# Antibody variants against a WYL domain-containing protein

Target, a WYL domain-containing protein from Erythrobacteraceae, possibly a single domain of it: MQHQSSFEFVQAVLGEAMRERTMVSATYNSSPLKLAPHQIVLRNNAFYLGAVNPNKSRRVDEDPALGYFKIDGLSEIALTGENFEPIPAEACAPVREGDQVIVALD

Starting antibody Fv, numbered sequentially along its heavy and light chains: VH: EVQLVQSGAEVKKPGSSVKVSCKASGGSLNDYAFSWVRQAPGQGLEWMGGILHVLDRTNYAQKFQGRVTITADESTSTAYMELSSLRSEDTAVYYCARRSLDRYDSESWGQGTLVTVSS VL: NFMLTQPHSVSESPGKTVTISCTRSSGSIHADYVYWYQQRPGSAPTTVIYRENKRPSGVPDRFSGSIDSSSNSASLTISGLKTEDEADYYCQSVEFLGIPSVFGGGTKLTVL

Computed backbone of the complex, before any changes:
């Protein structure tokens, strides 16, 4: 029986998180993550979450960027109660040609 | 603007089935969600079900579960709704609606298809 | 699984403001988006608000939408009422990623 990771449940959690600017916890590729969800894109006929992982950024501390996580790969998703400040909108441009932004922070 | 053109009115007998088509004039079905809504004479709008074609995901209202089938054909840009085991209370105008999935969301409605169920 | 409840009718004079409520019976109003539709007699519905508070192209800015978590409801507000606003209005729950679901029962707006 598949539960907790149904598409309906994941999208409801992400919808609330993005509207309330709340961090989510989830498991992705067997690894726990805490993510600040910023956008959802349609890429190669699948939905991807564009989110900041504040604990896994490897580039430059002062220039956080979105990572992209296939929504079908997110399990055990939950709201954390911790709020986040969005990164600037110009940093949220999709990184791949052909990405279609479905939802973004206001 | 994008047009949704539905098939013509139908008169059906109780116990039969009806299949209504909804053809979009543009865009890939993968970029849209389609929905079927009916309205009996003098009544409000009633959602029947919808399809998110890009994920091959279909949802039906519980009231219609088992009697309604919603499909889409990418090659013709057409969505279909088939309602079986028709009864007189299924007499209604049937609408399709198409919603863009992107954040600049736009939505179009078809002109409606009157289905009359009488003996 | 849930219902959206609207007042059966509302009325107001031209130039005034009206608010139509849409209350969700179970689960959070934030779980899904809320859309609003206008329907005139004999016509297909048209969308006046999508994704809670956004207007499609061509919809006047006197139409606005909002969400209130404390009352678990959405609202459509029409300011500067015109006689052409007389219509039936419906709210609808729409999943965050696109599949719509239940409609409210509809509200008849009379402009007198």
């Amino acid at each position: 029986m598949q539960h907790q990771s149904s598409f309906e449940f994941v999208q409801a959690v992400l919808g609330e998180a993005m509207r309330e600017r709340t961090m989510v916890s989830a498991t992705y590729n067997s690894s726990p993550l805490k993510l600040a969800p910023h956008q959802i894109v349609l890429r190669n006929n699948a939905f991807y979450l564009g989110a900041v992982n504040p604990n896994k950024s490897r580039r430059v501390d002062e220039d956080p960027a979105l990572g992209y996580f296939k929504i079908d790969g997110l399990s055990e998703i939950a709201l954390t109660g911790e709020n986040f400040e969005p990164i600037p909108a110009e940093a949220c441009a999709p990184v791949r040609e052909g990405d279609q932004v479905i939802v973004a922070l206001d | 603007e994008v047009q949704l053109v539905q098939s013509g009115a139908e008169v059906k007998k109780p116990g039969s089935s009806v299949k209504v088509s909804c053809k979009a004039s543009g865009g890939s079905l993968n970029d849209y969600a389609f929905s079927w809504v009916r309205q009996a004479p003098g009544q409000g709008l009633e959602w029947m079900g919808g399809i998110l074609h890009v994920l091959d995901r279909t949802n039906y209202a519980q009231k219609f579960q088992g009697r309604v089938t919603i499909t889409a054909d990418e090659s013709t840009s057409t969505a279909y709704m088939e309602l079986s085991s028709l009864r007189s209370e299924d007499t209604a105008v049937y609408y399709c609606a198409r919603r863009s999935l992107d954040r600049y969301d736009s939505e179009s409605w078809g002109q409606g298809t009157l289905v009359t169920v009488s003996s | 699984n849930f219902m959206l409840t609207q007042p059966h009718s509302v009325s107001e004079s031209p130039g005034k403001t009206v608010t139509i409520s849409c209350t969700r019976s179970s689960g959070s109003i934030h779980a899904d988006y809320v859309y609003w539709y206008q329907q005139r007699p004999g016509s297909a519905p048209t969308t006046v608000i999508y994704r809670e508070n956004k207007r499609p192209s061509g919809v006047p800015d006197r139409f606005s939408g909002s969400i209130d978590s404390s009352s678990n409801s959405a609202s459509l507000t029409i300011s500067g009422l015109k006689t052409e606003d007389e219509a039936d209005y419906y709210c609808q729950s729409v999943e965050f990623l696109g599949i719509p679901s239940v409609f409210g029962g509809g509200t008849k707006l009379t402009v007198l």

All structures and binding changes here are computed predictions rather than measurements.

## 1. Heavy p.Arg57Ile

Heavy p.Arg57Ile, in CDR-H2, is predicted to destabilize the complex. The arginine lies against target Phe7 and forms a salt bridge with Glu8 on the same helix. The variant cannot be placed reliably, but isoleucine cannot supply that charge, which probably matters. The starting design remains the incumbent.

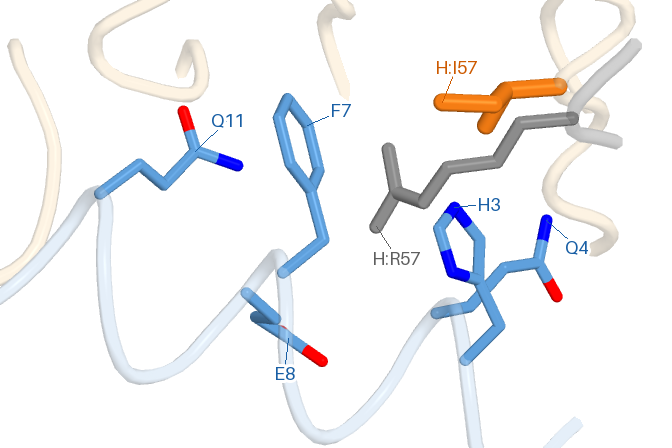
Heavy p.Arg57Ile near target Phe7, Glu8 and Gln11, with the old side chain gray, the new orange and target residues blue. Here and below, any dashes link polar atoms that lie close in one sampled model; some don't hold up in repeat predictions, and the text doesn't count them.

## 2. Light p.Arg51Gln

With light p.Arg51Gln, in CDR-L2, the modelled interface deteriorates. The arginine donates a hydrogen bond to the backbone of target Ile102, in a strand. Glutamine may be too short to reach, though the variant's binding geometry is uncertain.

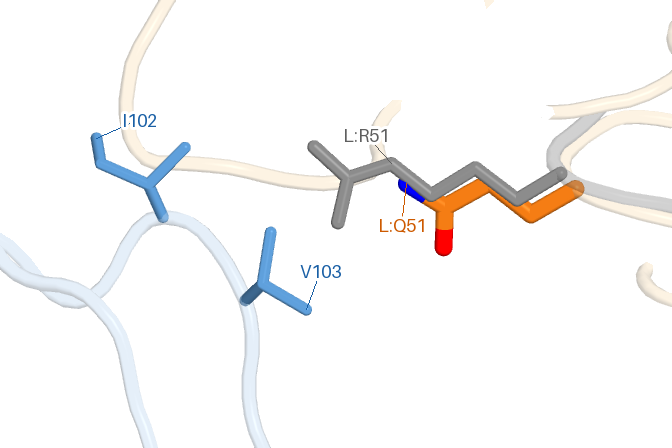
Light p.Arg51Gln, overlaid on the earlier pose, beside target Ile102 and Val103.

## 3. Heavy p.Leu52Ser, p.Asn59Tyr and p.Arg103Glu

Combining heavy p.Leu52Ser, p.Asn59Tyr and p.Arg103Glu gives a poorer predicted binder. In the incumbent, heavy Leu52 rests on target Phe7 and Phe47, heavy Asn59 grazes target Glu8, and heavy Arg103 has no consistent target partner. Losing the leucine's hydrophobic packing is a plausible cost, but no dependable pose emerges and the three effects cannot be separated.

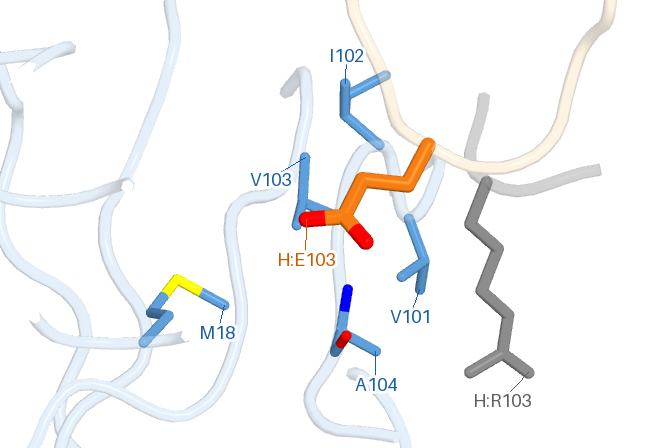
Heavy p.Arg103Glu, overlaid on the earlier pose, near target Met18 and Val101 to Ala104.

## 4. Light p.Val34Ile

Light p.Val34Ile, in CDR-L1, is predicted to destabilize the complex. The valine makes no persistent contact with the target and the variant's placement is unresolved, so the contacts offer no explanation.

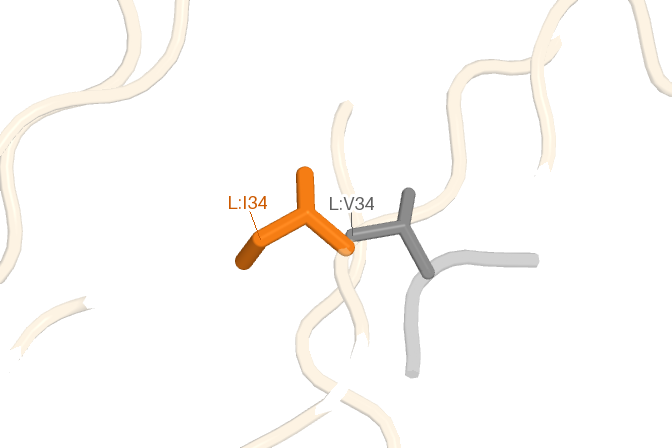
Light p.Val34Ile, with no target residue close enough to draw.

## 5. Heavy p.Arg103Ile

With heavy p.Arg103Ile, in CDR-H3, the modelled interface improves. Where arginine finds no steady partner, isoleucine packs against target Val101. A compact hydrophobic side chain seems to suit this strand better than a long, charged one. This variant becomes the incumbent.

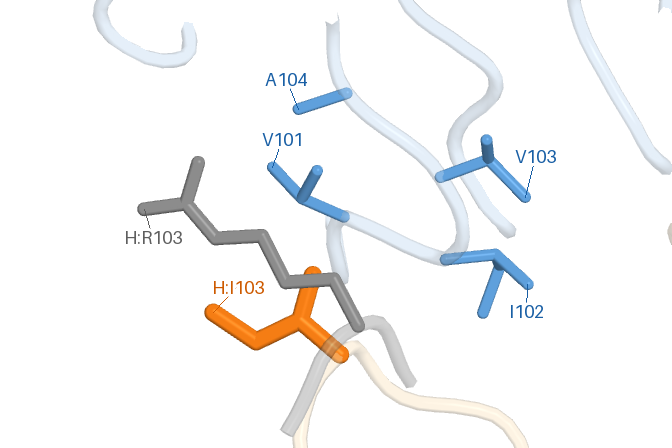
Heavy p.Arg103Ile beside target Val101 to Ala104.

## 6. Light p.His30Leu

Light p.His30Leu, in CDR-L1, makes a better predicted binder and is carried forward. Histidine engages only target Arg19, through packing and hydrogen bonds. Leucine gives up those bonds but lies across target Glu16, Arg19 and Glu20. Charged side chains have aliphatic stems, and covering them more broadly may explain the gain.

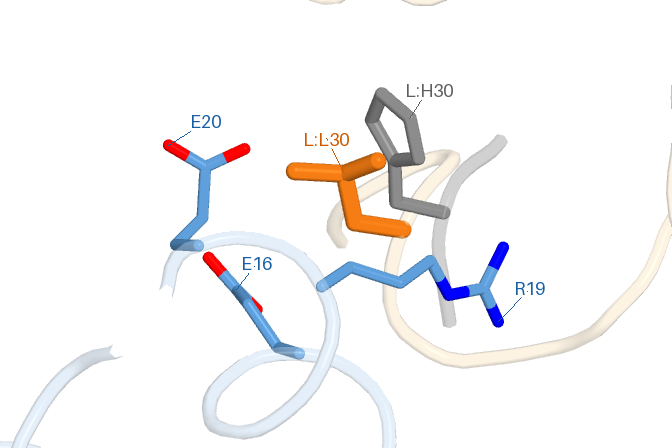
Light p.His30Leu with target Glu16, Arg19 and Glu20.

## 7. Heavy p.Arg57Asp

Heavy p.Arg57Asp is predicted to destabilize the complex severely. It replaces the arginine that covers target Phe7 and pairs with Glu8 by a short acid. Attraction presumably turns to repulsion, although there is no trustworthy pose to inspect.

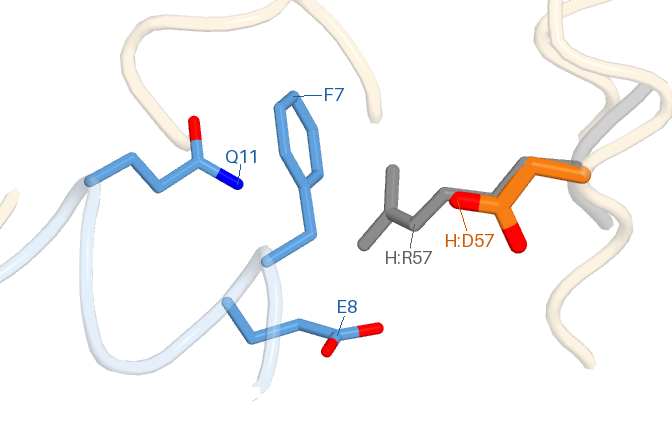
Heavy p.Arg57Asp, overlaid on the earlier pose, near target Phe7, Glu8 and Gln11.

## 8. Heavy p.Arg57Glu

Heavy p.Arg57Glu yields a far poorer predicted binder. Its placement is again uncertain, and glutamate cannot replace the salt bridge to target Glu8. Both acids cost more than neutral isoleucine does, which points to charge rather than length.

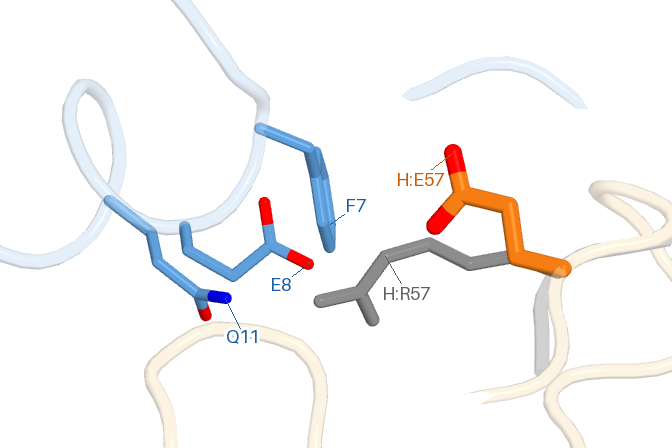
Heavy p.Arg57Glu, overlaid on the earlier pose, near target Phe7, Glu8 and Gln11.

## 9. Heavy p.Val54Asn, light p.Leu97Phe and p.Gly98Arg

When heavy p.Val54Asn joins light p.Leu97Phe and p.Gly98Arg, the modelled interface deteriorates. In CDR-H2, heavy Asn54 trades packing on target Leu42 and Asn45 for a hydrogen bond to the latter, while heavy Leu55 leaves target Phe7 for Asn45.

In CDR-L3, light Phe97 keeps the leucine's contacts and adds target Ile71. Light Arg98 hydrogen-bonds to the backbone of target Ile102, whereas glycine only brushes Gln11. The new bonds may not repay the lost hydrophobic packing, but no single mutation can be blamed.

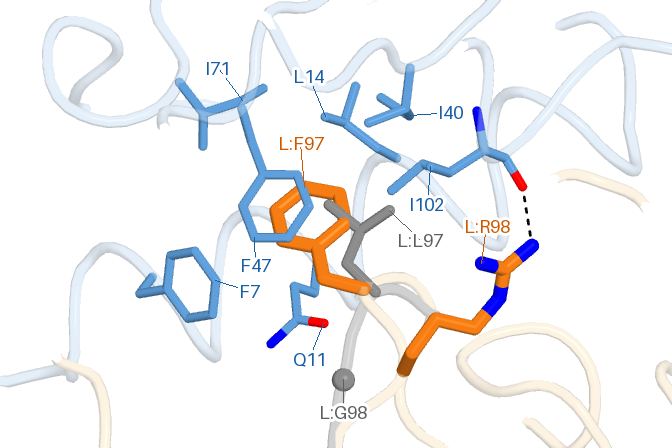
Light p.Leu97Phe and p.Gly98Arg among target Phe7, Gln11, Ile40, Phe47, Ile71 and Ile102.

## 10. Heavy p.Arg57Asn

Heavy p.Arg57Asn is predicted to destabilize the complex. Asparagine scarcely reaches target Phe7 and forms no salt bridge to Glu8, which also loses its hydrogen bond from heavy Asn59. New packing of heavy Ile103 on target Val103 and light Phe96 on target Arg19 apparently cannot compensate.

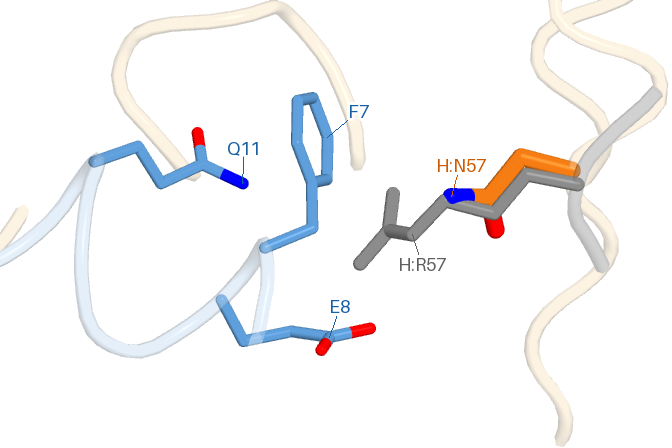
Heavy p.Arg57Asn near target Phe7, Glu8 and Gln11.

## 11. Light p.Ala31Ser

Light p.Ala31Ser, in CDR-L1, leaves predicted binding essentially unchanged. Either small side chain sits against target Ala12, and the hydroxyl gains no hydrogen bond to the target. The incumbent keeps alanine.

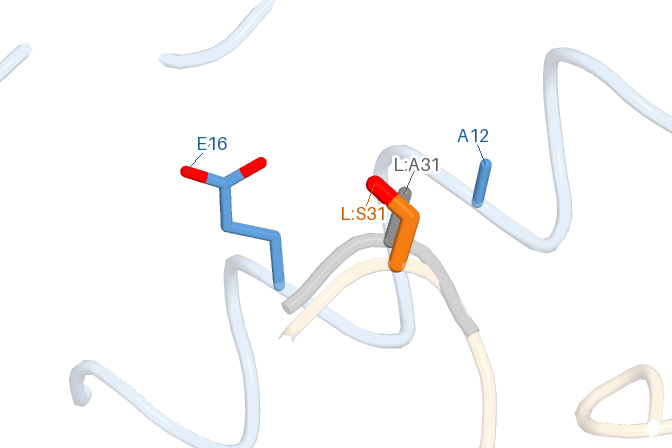
Light p.Ala31Ser beside target Ala12 and Glu16.

## 12. Heavy p.Leu55Phe

The variant carrying heavy p.Leu55Phe, in CDR-H2, is a poorer predicted binder. Leucine bridges target Phe7 and Phe47. The larger ring keeps Phe47 but exchanges Phe7 for Asn45 and Ala46, suggesting that leucine better fits this aromatic pair.

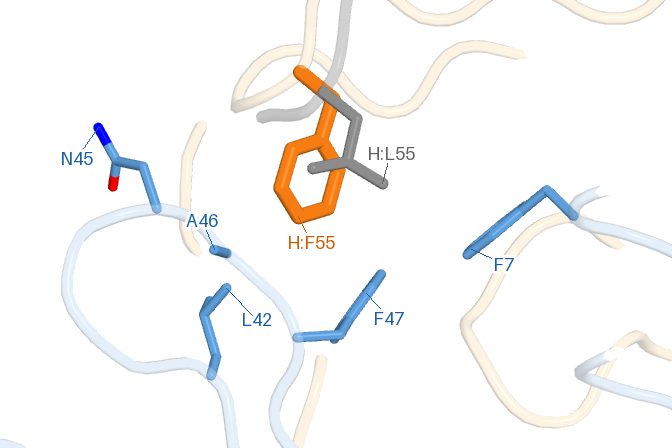
Heavy p.Leu55Phe with target Phe7, Leu42, Asn45, Ala46 and Phe47.

## 13. Light p.Phe96Ile

With light p.Phe96Ile, in CDR-L3, the modelled interface improves greatly, giving a new incumbent. Isoleucine retains packing on target Gln11, Gly15 and Val103 and adds Leu14, while losing Met18, Ile40 and a backbone hydrogen bond to Gln11. Light Leu30 also gains a main-chain hydrogen bond with target Glu16. The smaller side chain may let the light chain settle more snugly against the helix.

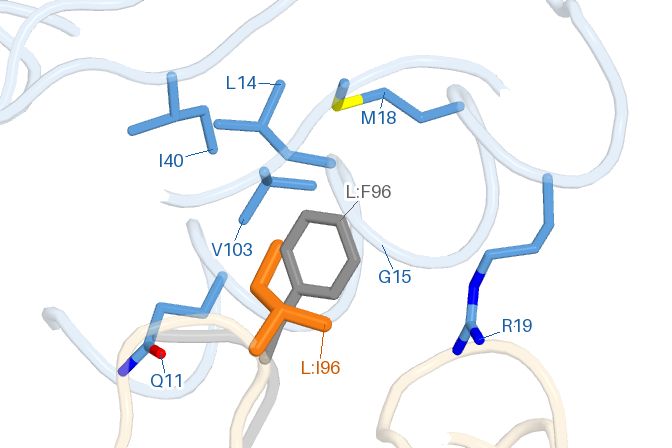
Light p.Phe96Ile among target Gln11, Leu14, Gly15, Met18, Ile40 and Val103.

## 14. Light p.Glu52Asp, p.Glu95Gly and p.Leu97Ile

Together, light p.Glu52Asp, p.Glu95Gly and p.Leu97Ile are predicted to stabilize the complex, and all are kept. Light Asp52 preserves the CDR-L2 salt bridge to target Arg19, and light Ile97 keeps the leucine's partners except target Ile102. Light Gly95 sacrifices packing and a hydrogen bond with target Gln11 but removes a negative charge near Glu8.

The backbones of light Ile96 and Ile99 now bond to target Gln11, and light Ser28 meets target Glu16, although heavy Leu52 loses target Phe47. Relieved repulsion and a reseated CDR-L3 are plausible causes, but the credit belongs to the set.

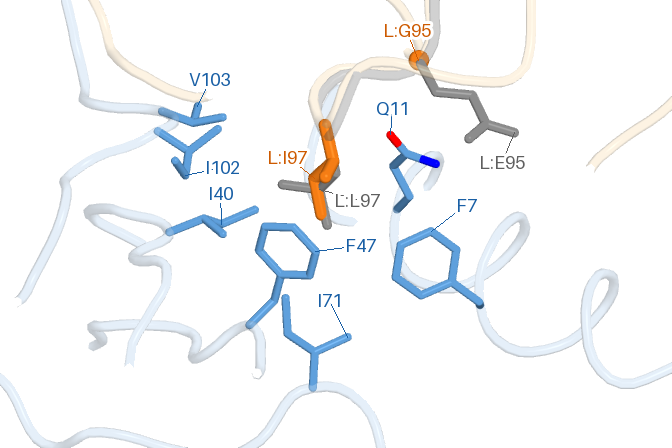
Light p.Leu97Ile and p.Glu95Gly near target Phe7, Gln11, Ile40, Phe47 and Ile102.

## 15. Heavy p.Ile103Pro

Heavy p.Ile103Pro gives a poorer predicted binder. Isoleucine holds target Val101 through packing and a main-chain hydrogen bond, whereas proline touches Ile102 instead. Its constrained backbone, lacking an amide hydrogen, probably pairs badly with the strand. Heavy Leu52 also switches from target Phe7 to Phe47, heavy Asp102 leaves target Gln100, and light Lys54 loses its salt bridge to target Asp106.

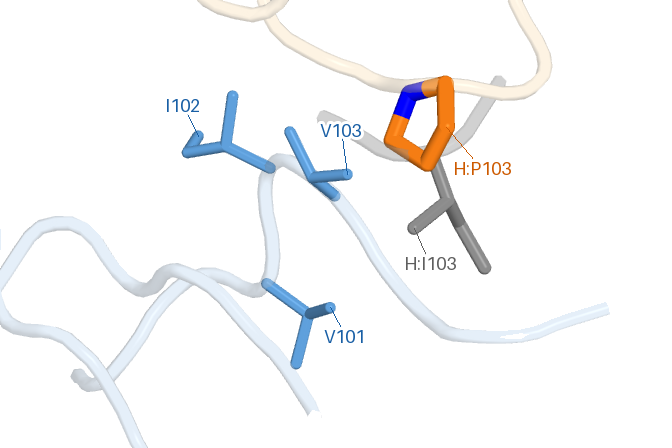
Heavy p.Ile103Pro beside target Val101, Ile102 and Val103.

## 16. Heavy p.Val54Leu and p.Asp102Phe, light p.Asp52Tyr

With heavy p.Val54Leu and p.Asp102Phe plus light p.Asp52Tyr, the modelled interface deteriorates sharply. Heavy Leu54 keeps target Leu42 and Asn45 but loses Phe47, while heavy Phe102 extends beyond target Gln100 to Leu42 and Ile102. Light Tyr52 replaces the salt bridge to target Arg19 with packing alone.

Heavy Leu52 gains target Phe47, and heavy Tyr104 bonds to the backbone of target Ile102. However, heavy Leu52 and Leu55 both leave target Phe7, and heavy Ile103 loses its main-chain bond to target Val101. Added bulk and the missing ion pair may both contribute.

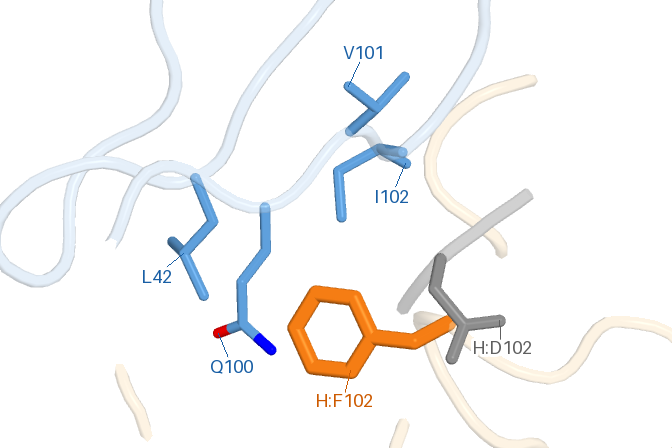
Heavy p.Asp102Phe with target Leu42, Gln100, Val101 and Ile102.

## What the predictions favor

Variant 14 is the best overall and a far better predicted binder than the start. It carries heavy p.Arg103Ile and light p.His30Leu, p.Glu52Asp, p.Glu95Gly, p.Phe96Ile and p.Leu97Ile, and its interface is modelled with confidence.

Final sequence: VH: EVQLVQSGAEVKKPGSSVKVSCKASGGSLNDYAFSWVRQAPGQGLEWMGGILHVLDRTNYAQKFQGRVTITADESTSTAYMELSSLRSEDTAVYYCARRSLDIYDSESWGQGTLVTVSS VL: NFMLTQPHSVSESPGKTVTISCTRSSGSILADYVYWYQQRPGSAPTTVIYRDNKRPSGVPDRFSGSIDSSSNSASLTISGLKTEDEADYYCQSVGIIGIPSVFGGGTKLTVL

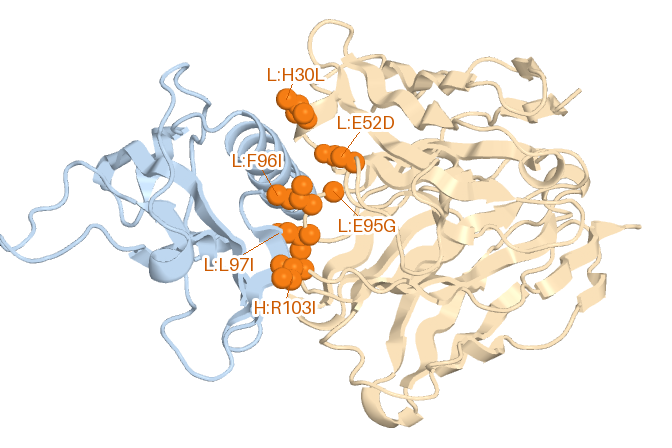
The final complex, with the target pale blue, the binder pale orange and side chains that differ from the start as orange spheres.

The predictions favor medium-sized aliphatic side chains across much of this site. Heavy Leu52, Val54 and Leu55, with light Ile97, cover the patch around target Phe7 and Phe47. Light Ile96 fits between helix and strands, light Leu30 lies along the helix's charged side chains, and heavy Ile103 meets target Val101.

The preferred polar partners are heavy Arg57 for target Glu8, light Arg51 for the backbone of target Ile102, and the CDR-L3 backbone for target Gln11. An acid at light position 52 for target Arg19 and glycine at light position 95 also appear suitable, though the evidence comes from combined mutations.

The predictions argue against replacing heavy Arg57, especially with an acid, against phenylalanine at heavy position 55 or light position 96, and against proline at heavy position 103.